# Reshaping a nanobody against a Clostridium endonuclease

The target is an endonuclease from Clostridium, or possibly one domain of it: MKIIIPGEPKGKARPRMSTKTGVAYTPKKTVEYENWVKECYLLTKDKKRLEGPIRADMKVFCLIPKSTSKKKREEMIKGNIRPTKKPDVDNIAKIILDSLNVIAYDDDKQIVNCCIEKWYGEEPRVELDLEEV

The starting binder is a 121-residue nanobody: EVQLVESGGRLVRTGGSLRLSCAASGDTSSIYTMGWFRQAPGKEREVVAEILRSSGEAWHADFVKGRFTISRDNAKNTVYLQMNSLKPEDTAVYYCAAITLDRSGEAKRHWGQGTQVTVSS

The two are predicted to dock like this:
């Protein structure tokens, strides 16, 4: 089952401002990444809820900065230059897999194999492949 | 900026049918998904259905599955919600929503003003 999650990858949930501080809050248009991951899963063709042990493979494509030279951009797209910046791959994997608890599977403890690769790409996104072992 | 305009909400009897429309205008090229939400009095707004603009792949909430169908017409930048077998519990303001992706890949949600659907016994 292949799930595409468009957008710049995130490594951690951001705390929301709430009525906790007593300040009135106007809802932002920005969709929280965890909810975005869930919506992308729900819109996946032929999605299945997985019951058994799961293999998870992720390809993360980080945004190439606009200021990048044409030559360097080509090397990034080819995979000869890899991102060595935050967010860390382990944090990205955790937020994505935690977001799918209850909806794609009962609990991410079912993940028995996890591979994640970080690349640059013209379109920032995560490509997630989930299969029962 | 994207603008969303809903239409088609009205009073219908239990068991009846109704079709809602939502037309998108403005910077529509950045729209990734469109969908329908509803808000009954005293309740939180809840998702009813969503559709991918590109492929037409759709998702429906369990509480409307088999009764409601989302569809799209990309030439008109319009989505529809066909509502069949209506129940009094379906009484709500129905909101059109769209998700856009900007150049940095950030997802943003846009709302219409809503259309009232009332289902009488």
């Amino acid at each position: 089952m292949k799930i595409i999650i468009p957008g710049e990858p995130k490594g951690k949930a951001r705390p929301r401002m709430s009525t906790k501080t007593g300040v009135a809050y106007t809802p932002k248009k920005t969709v929280e990444y965890e909810n975005w991951v869930k919506e992308c899963y729900l819109l996946t063709k032929d999605k299945k809820r997985l019951e058994g042990p799961i293999r998870a493979d992720m390809k993360v494509f980080c945004l190439i900065p606009k200021s990048t030279s044409k030559k360097k951009r080509e090397e990034m797209i080819k995979g000869n230059i890899r991102p060595t910046k935050k967010p860390d791959v382990d944090n990205i994997a955790k937020i994505i897999l935690d977001s799918l608890n209850v909806i794609a599977y009962d609990d991410d403890k079912q993940i028995v194999n996890c591979c994640i690769e970080k690349w640059y790409g013209e379109e920032p996104r995560v490509e997630l492949d989930l299969e029962e072992v | 900026e994207v603008q969303l305009v809903e239409s088609g909400g009205r009073l219908v009897r239990t068991g009846g049918s109704l079709r809602l429309s939502c037309a998108a205008s403005g910077d529509t090229s950045s729209i990734y998904t469109m969908g329908w939400f509803r808000q009954a009095p005293g309740k939180e707004r809840e998702v009813v259905a969503e559709i991918l603009r590109s492929s037409g792949e759709a998702w429906h909430a369990d509480f409307v599955k088999g009764r409601f169908t989302i569809s799209r017409d990309n030439a008109k930048n319009t989505v529809y919600l066909q509502m069949n077998s209506l129940k009094p519990e379906d009484t709500a303001v129905y909101y059109c929503a769209a998700i856009t992706l900007d150049r940095s890949g950030e997802a943003k949600r846009h709302w219409g003003q809503g259309t009232q659907v009332t289902v009488s016994s």

Every structure and binding effect described here is computed, not measured. Residues are numbered sequentially along each chain, without an antibody numbering scheme.

The site centers on the target's helical residues Trp36, Glu39, Leu42 and Leu43, along with Pro6 on a strand and a loop carrying Lys29, Thr30 and Val31. Of the nanobody's three binding loops, CDR1 lays Tyr32 against target Pro6 and Trp36, CDR2 covers the two leucines, and CDR3 follows the target loop. Each variant is compared with the template, the best design so far.

## 1. Positions 32, 33 and 52

With aspartate in place of Tyr32, glutamate in place of Thr33 and isoleucine in place of Leu52, predicted binding suffers badly. In the template, Tyr32 rests on target Pro6 and Trp36, while Leu52 meets target Leu43, which Thr33 grazes. The variant has no reliable pose. Two new acids probably suit this nonpolar surface poorly.

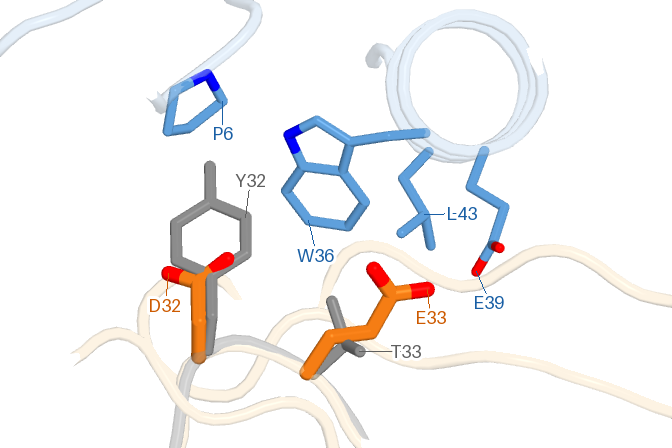
Binder Asp32 and Glu33 overlaid near target Pro6, Trp36, Glu39 and Leu43, with old side chains gray, new ones orange and target residues blue. The close-ups each come from a single predicted structure, whose polar contacts are dashed; the description keeps to bonds found in a majority of the models.

## 2. Positions 103, 106 and 109

Tyrosine in place of Arg103, tryptophan in place of Glu106 and valine in place of Arg109 are expected to leave the binder holding far less tightly. No dependable pose emerges. Valine cannot reproduce Arg109's salt bridge to target Glu39, and Glu106's hydrogen bond to target Thr30 is also at risk.

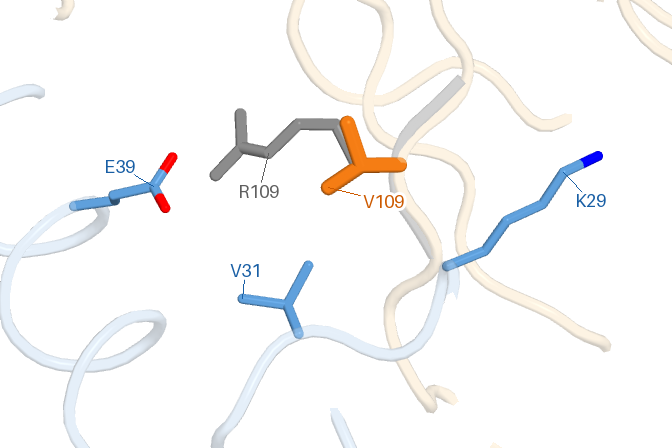
Valine in place of Arg109, overlaid near target Lys29, Val31 and Glu39.

## 3. Positions 59 and 105

Tyrosine in place of Trp59 and alanine in place of Gly105 produce predicted binding roughly equivalent to the template's. Either ring covers target Leu42. Ala105 makes a backbone hydrogen bond with target Glu8 and touches Pro124, but the pose shifts and hydrogen bonds to target Thr30 and Val31 disappear. Gains and losses may cancel, and the template stays.

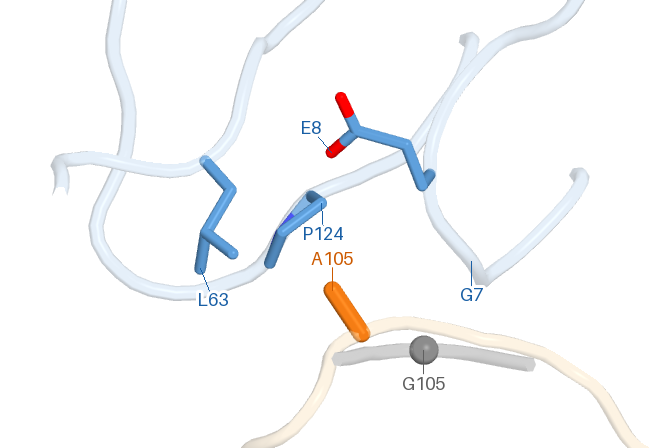
Alanine in place of Gly105, with target Gly7, Glu8, Leu63 and Pro124.

## 4. Positions 99 and 110

The prediction for glutamate in place of Ile99 and aspartate in place of His110 is severely impaired binding. Ile99 nestles against target Val31 and Trp36, whereas His110 has no lasting contact. The variant cannot be placed with confidence, plausibly because burying a charge between those nonpolar residues is costly.

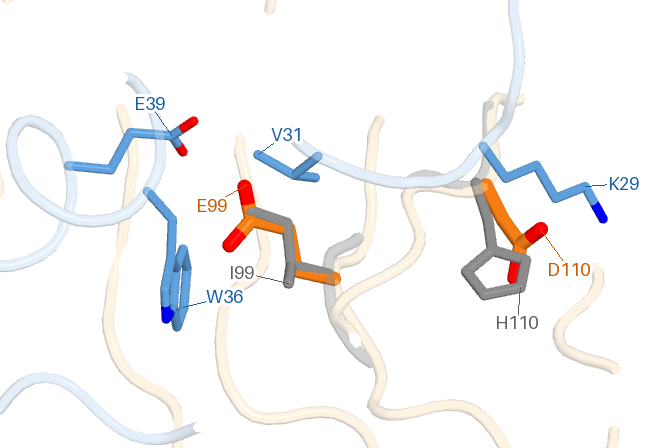
Binder Glu99 and Asp110 overlaid near target Lys29, Val31, Trp36 and Glu39.

## 5. Positions 57 and 104

As for asparagine in place of Glu57 and phenylalanine in place of Ser104, modelled binding suffers greatly. Glu57 lies against target Lys45, and Ser104 only brushes target Glu8, Leu63 and Pro124. With no trustworthy pose for the variant, these modest contacts leave the drop unexplained.

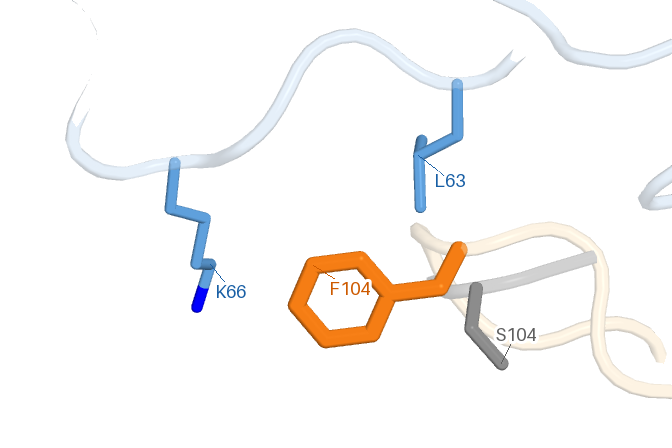
Phenylalanine in place of Ser104, overlaid near target Leu63 and Lys66.

## 6. Positions 50 and 105

Arginine in place of Glu50 and aspartate in place of Gly105 are predicted to leave the binder much more weakly attached. Glu50 sits close to target Glu39, so reversing its charge looks attractive, yet no convincing complex results. Arginine may be too long, or Asp105 may be unwelcome near target Glu8.

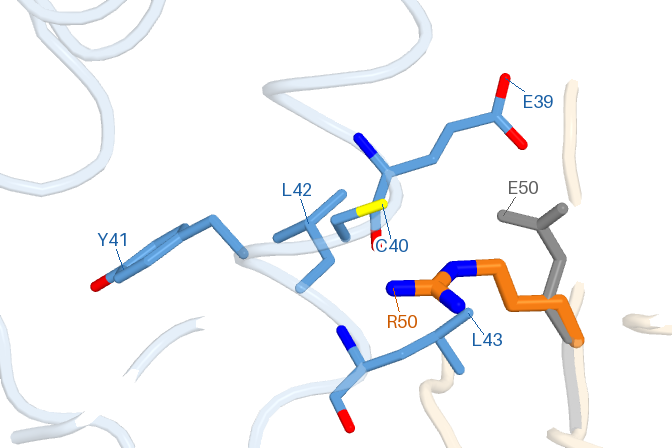
Arginine in place of Glu50, overlaid near target residues Glu39 through Leu43.

## 7. Positions 57, 107 and 108

Serine in place of Glu57, phenylalanine in place of Ala107 and threonine in place of Lys108 produce tighter predicted binding than the template. All three are carried forward.

Ser57 trades contact with target Lys45 for a hydrogen bond to the backbone of target Leu43, a job that suits a short hydroxyl side chain. Phe107 spreads across target Glu32, Tyr33 and Trp36, and Thr108 has no steady partner. The pose shifts, giving up hydrogen bonds to target Lys29, Thr30 and Val31. No single replacement can take the credit.

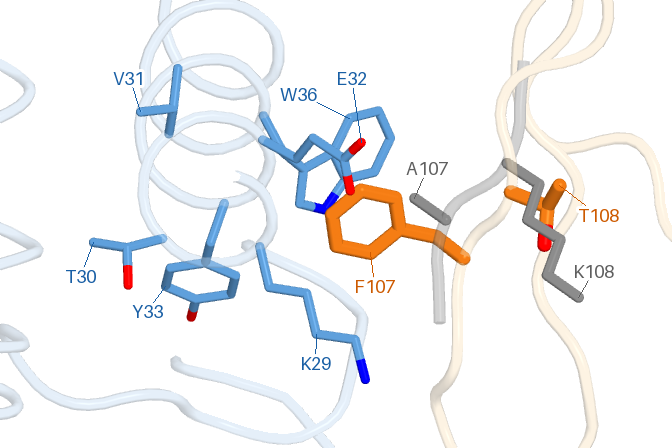
Phenylalanine in place of Ala107 and threonine in place of Lys108, with target Lys29 through Tyr33 and Trp36.

## 8. Positions 51, 99 and 109

For alanine in place of Ile51, leucine in place of Ile99 and histidine in place of Arg109, the computed result is greatly impaired binding. The pose is uncertain. Histidine, shorter and mostly neutral, is probably a poor substitute in the salt bridge to target Glu39, and leucine's different branching may alter the fit against target Trp36.

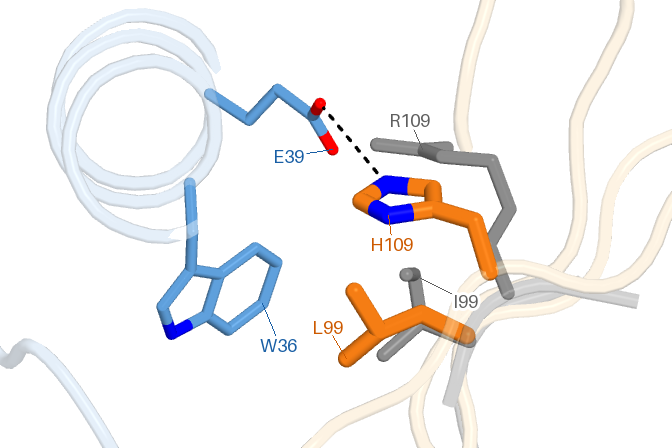
Leucine in place of Ile99 and histidine in place of Arg109, with target Trp36 and Glu39.

## 9. Positions 50 and 59

With arginine in place of Glu50 and leucine in place of Trp59, predicted binding suffers heavily. The ring covering target Leu42 is gone, and no reliable pose remains. Both variants with Arg50 fare badly, suggesting that complementing target Glu39 takes more than a charge swap, though neither tests it alone.

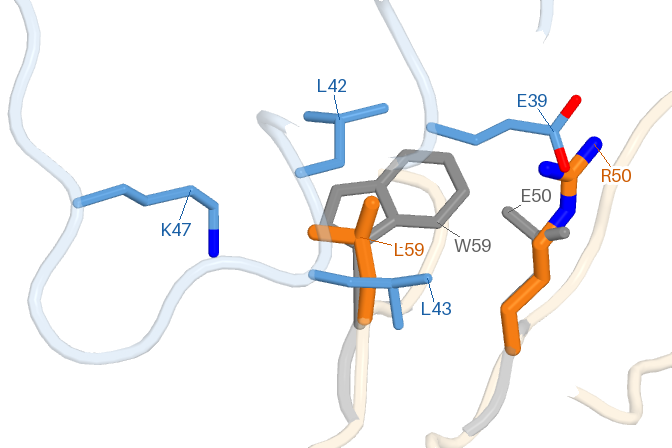
Binder Leu59 and Arg50 overlaid near target Glu39, Leu42, Leu43 and Lys47.

## 10. Positions 51 and 107

Lysine in place of Ile51 and serine in place of Phe107 are expected to loosen the binder's hold sharply. The variant has no clear placement. Serine cannot match the ring's coverage of target Glu32, Tyr33 and Trp36. Ile51 hardly reaches the target, so lysine there might instead disturb the nanobody's own packing.

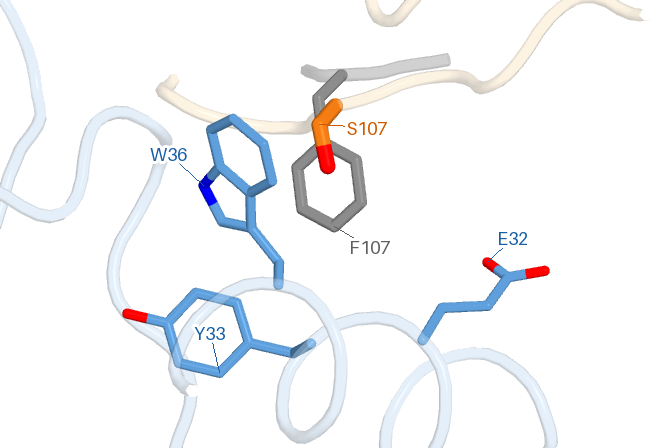
Serine in place of Phe107, overlaid near target Glu32, Tyr33 and Trp36.

## 11. Positions 52, 103 and 109

Arginine in place of Leu52, tyrosine in place of Arg103 and serine in place of Arg109 produce far looser modelled binding than the template. A charge replaces the nonpolar partner of target Leu43, and the salt bridge to target Glu39 loses its arginine. Either could explain the lack of a credible pose.

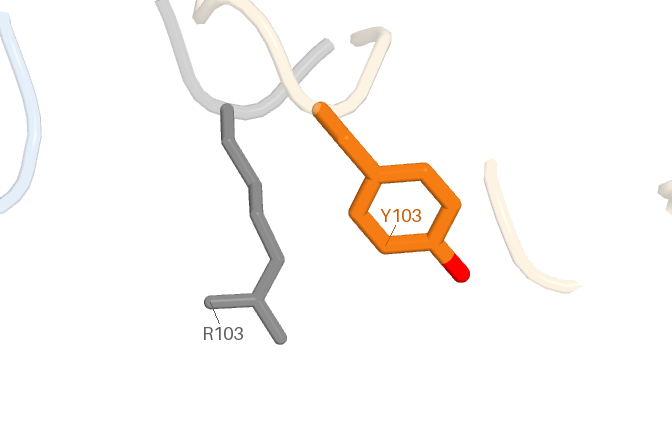
Tyrosine in place of Arg103, overlaid on the template's pose with no target residue near enough to draw.

## 12. Positions 33 and 53

The prediction for phenylalanine in place of Thr33 and threonine in place of Arg53 is strongly impaired binding. Phe33 keeps contact with target Trp36 and adds Glu39 and Leu43, while binder Glu106 gains a salt bridge to target Lys10. Position 53 has no steady contact either way. Ser57 loses its hydrogen bond, which may matter, but the contacts do not readily explain so large a fall.

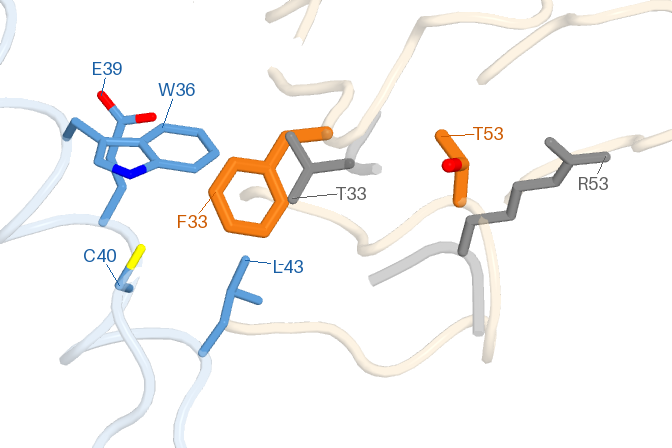
Phenylalanine in place of Thr33 and threonine in place of Arg53, with target Trp36, Glu39, Cys40 and Leu43.

## 13. Positions 33, 103 and 107

Given phenylalanine in place of Thr33, serine in place of Arg103 and proline in place of Phe107, predicted binding suffers. In a shifted pose, Phe33 again spans target Trp36, Glu39 and Leu43, and Ser103 has no regular partner. Pro107 meets target Val31 and Trp36 but gives up Glu32 and Tyr33. New contacts elsewhere, including binder Leu101 against target Pro6, apparently do not compensate.

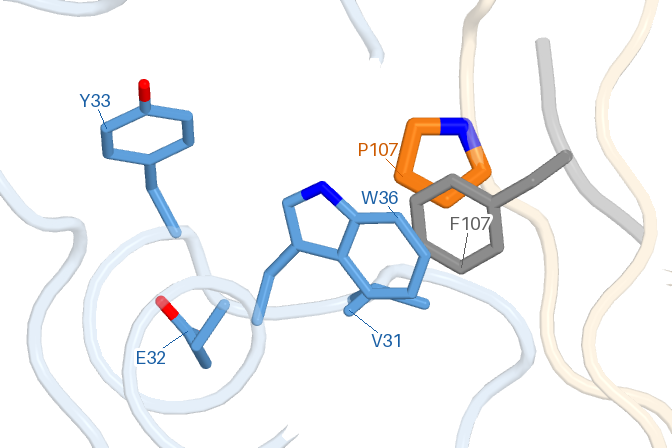
Proline in place of Phe107, with target Val31, Glu32, Tyr33 and Trp36.

## 14. Positions 59 and 107

Tyrosine in place of Trp59 and alanine in place of Phe107 are predicted to leave the binder holding more tightly. This variant becomes the template.

Tyr59 still covers target Leu42. The restored Ala107 regains its backbone hydrogen bond with target Val31 and fits against Val31 and Trp36. As the pose shifts, binder Leu101 reaches target Pro6 and Trp36, and binder Arg103 reaches target Lys66, though losses include a backbone hydrogen bond to target Glu8. The small alanine may let CDR3 settle closer to Val31, but its effect is not separated from tyrosine's.

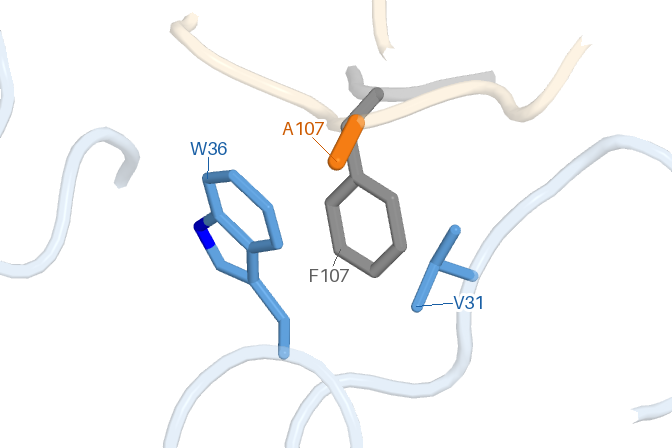
Alanine in place of Phe107, with target Val31 and Trp36 and the earlier binder overlaid on the new pose.

## 15. Positions 59, 101 and 104

Phenylalanine in place of Tyr59, methionine in place of Leu101 and tyrosine in place of Ser104 produce looser computed binding than the template. Phe59 adds contact with target Leu43, Met101 adds target Gly7, and Tyr104 leans on target Leu63. However, binder Glu106 and Ala107 lose their packing against target Thr30 and Trp36, respectively. Extra bulk may unseat that stretch of CDR3.

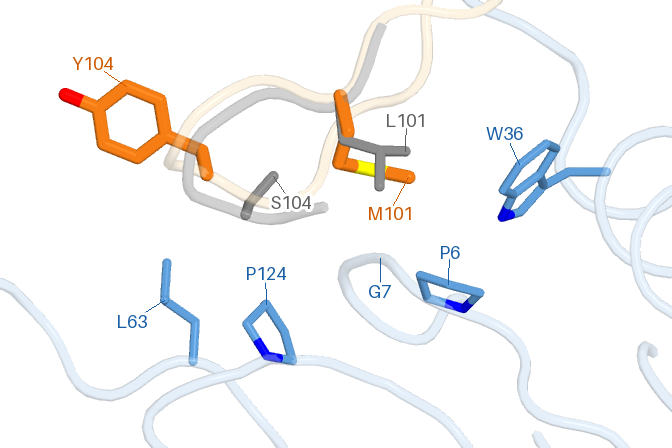
Methionine in place of Leu101 and tyrosine in place of Ser104, with target Pro6, Gly7, Trp36, Leu63 and Pro124.

## 16. Positions 51 and 108

For phenylalanine in place of Ile51 and tryptophan in place of Thr108, the modelled result is severely impaired binding. In this template, Thr108 rests against target Lys29 and Ile51 skims target Leu43. Large rings may crowd either spot, although the variant's pose is too uncertain to tell.

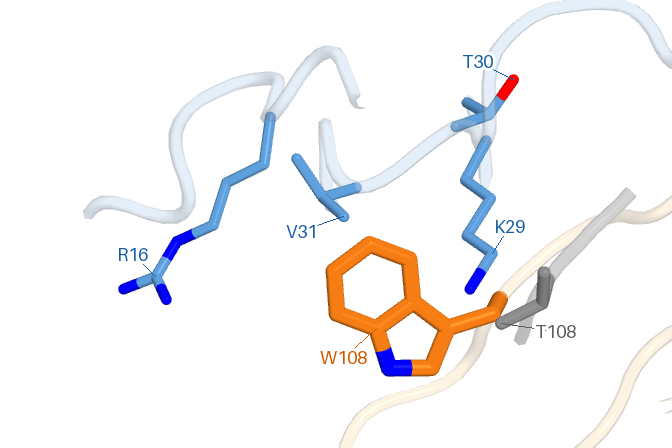
Tryptophan in place of Thr108, with target Arg16, Lys29, Thr30 and Val31.

## 17. Positions 59, 99 and 104

With tryptophan in place of Tyr59, phenylalanine in place of Ile99 and aspartate in place of Ser104, predicted binding suffers greatly. Trp59 keeps target Leu42, Phe99 extends beyond target Trp36 to Asn35 and Glu39, and Asp104 forms a salt bridge with target Lys66. But the pose moves, costing the binder Ser57's hydrogen bond, Leu101's contact with target Trp36 and Arg103's with target Lys66. The larger side chains may push the interface out of register.

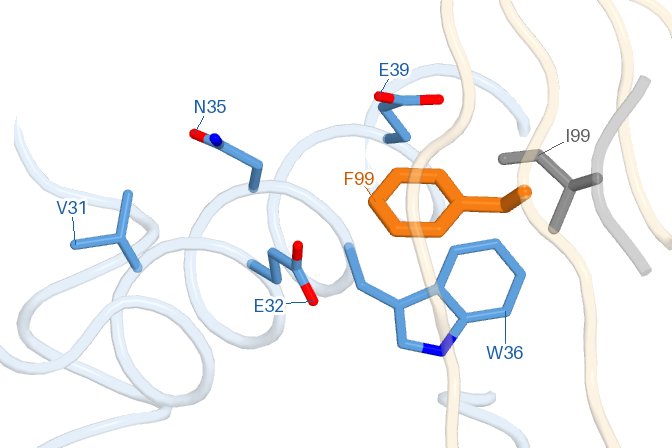
Phenylalanine in place of Ile99, with target Val31, Glu32, Asn35, Trp36 and Glu39.

## 18. Positions 59 and 103

Arginine in place of Tyr59 and tyrosine in place of Arg103 are expected to leave the binder far less tightly bound. No dependable pose emerges. Target Leu42 loses its aromatic partner. Arg103 may also be missed: despite the like charge of target Arg73 nearby, it lies along target Leu63 and Lys66 and hydrogen-bonds to the backbone of target Ile64.

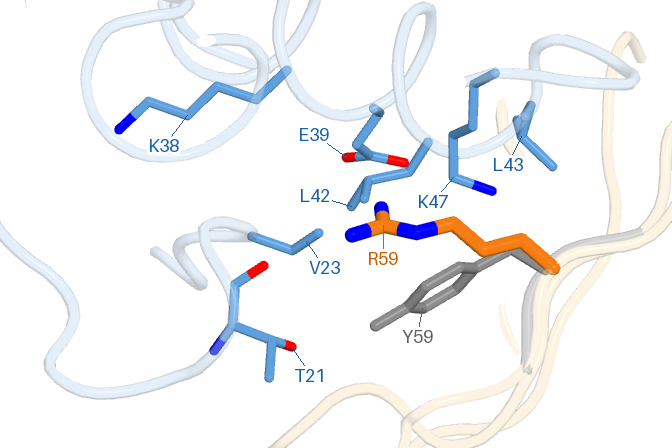
Arginine in place of Tyr59, overlaid near target Lys38, Glu39, Leu42, Leu43 and Lys47.

## What this target wants

The best design overall is variant 14: EVQLVESGGRLVRTGGSLRLSCAASGDTSSIYTMGWFRQAPGKEREVVAEILRSSGSAYHADFVKGRFTISRDNAKNTVYLQMNSLKPEDTAVYYCAAITLDRSGEATRHWGQGTQVTVSS

It carries serine in place of Glu57, tyrosine in place of Trp59 and threonine in place of Lys108. It is predicted to bind better than the starting nanobody, with moderate confidence in the modelled interface.

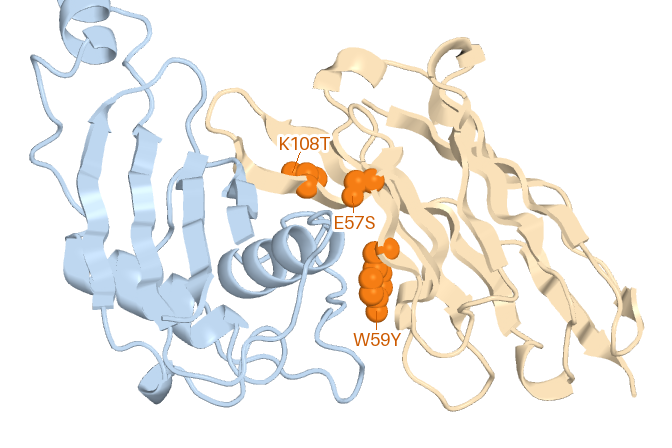
The whole final complex, with the target pale blue, the binder pale orange and side chains that differ from the start as orange spheres.

The predictions favor nonpolar cover for target Trp36 and nearby Pro6 and Val31, supplied by the binder's aromatic Tyr32, aliphatic Ile99 and Leu101, and small Ala107. Farther along the helix, they favor an aromatic ring such as binder Tyr59 over target Leu42, with nonpolar Leu52 and short, polar Ser57 meeting target Leu43's side chain and backbone, respectively.

They also favor keeping two binder arginines: Arg109 for its salt bridge to target Glu39, and Arg103 for its reach to the target loop around Leu63. The binder's backbone at Ala107 and Arg109 pairs with target Val31 and Lys29, with the modestly sized Thr108 between them.

Every variant combines replacements, so the cautions are inferences. The predictions lean against new charges at binder positions 32, 52, 59 and 99, arginine at 50, and bulky rings at 33, 99, 104 and 108. On this surface, they tend to favor preserving the existing fit over adding contacts with larger side chains.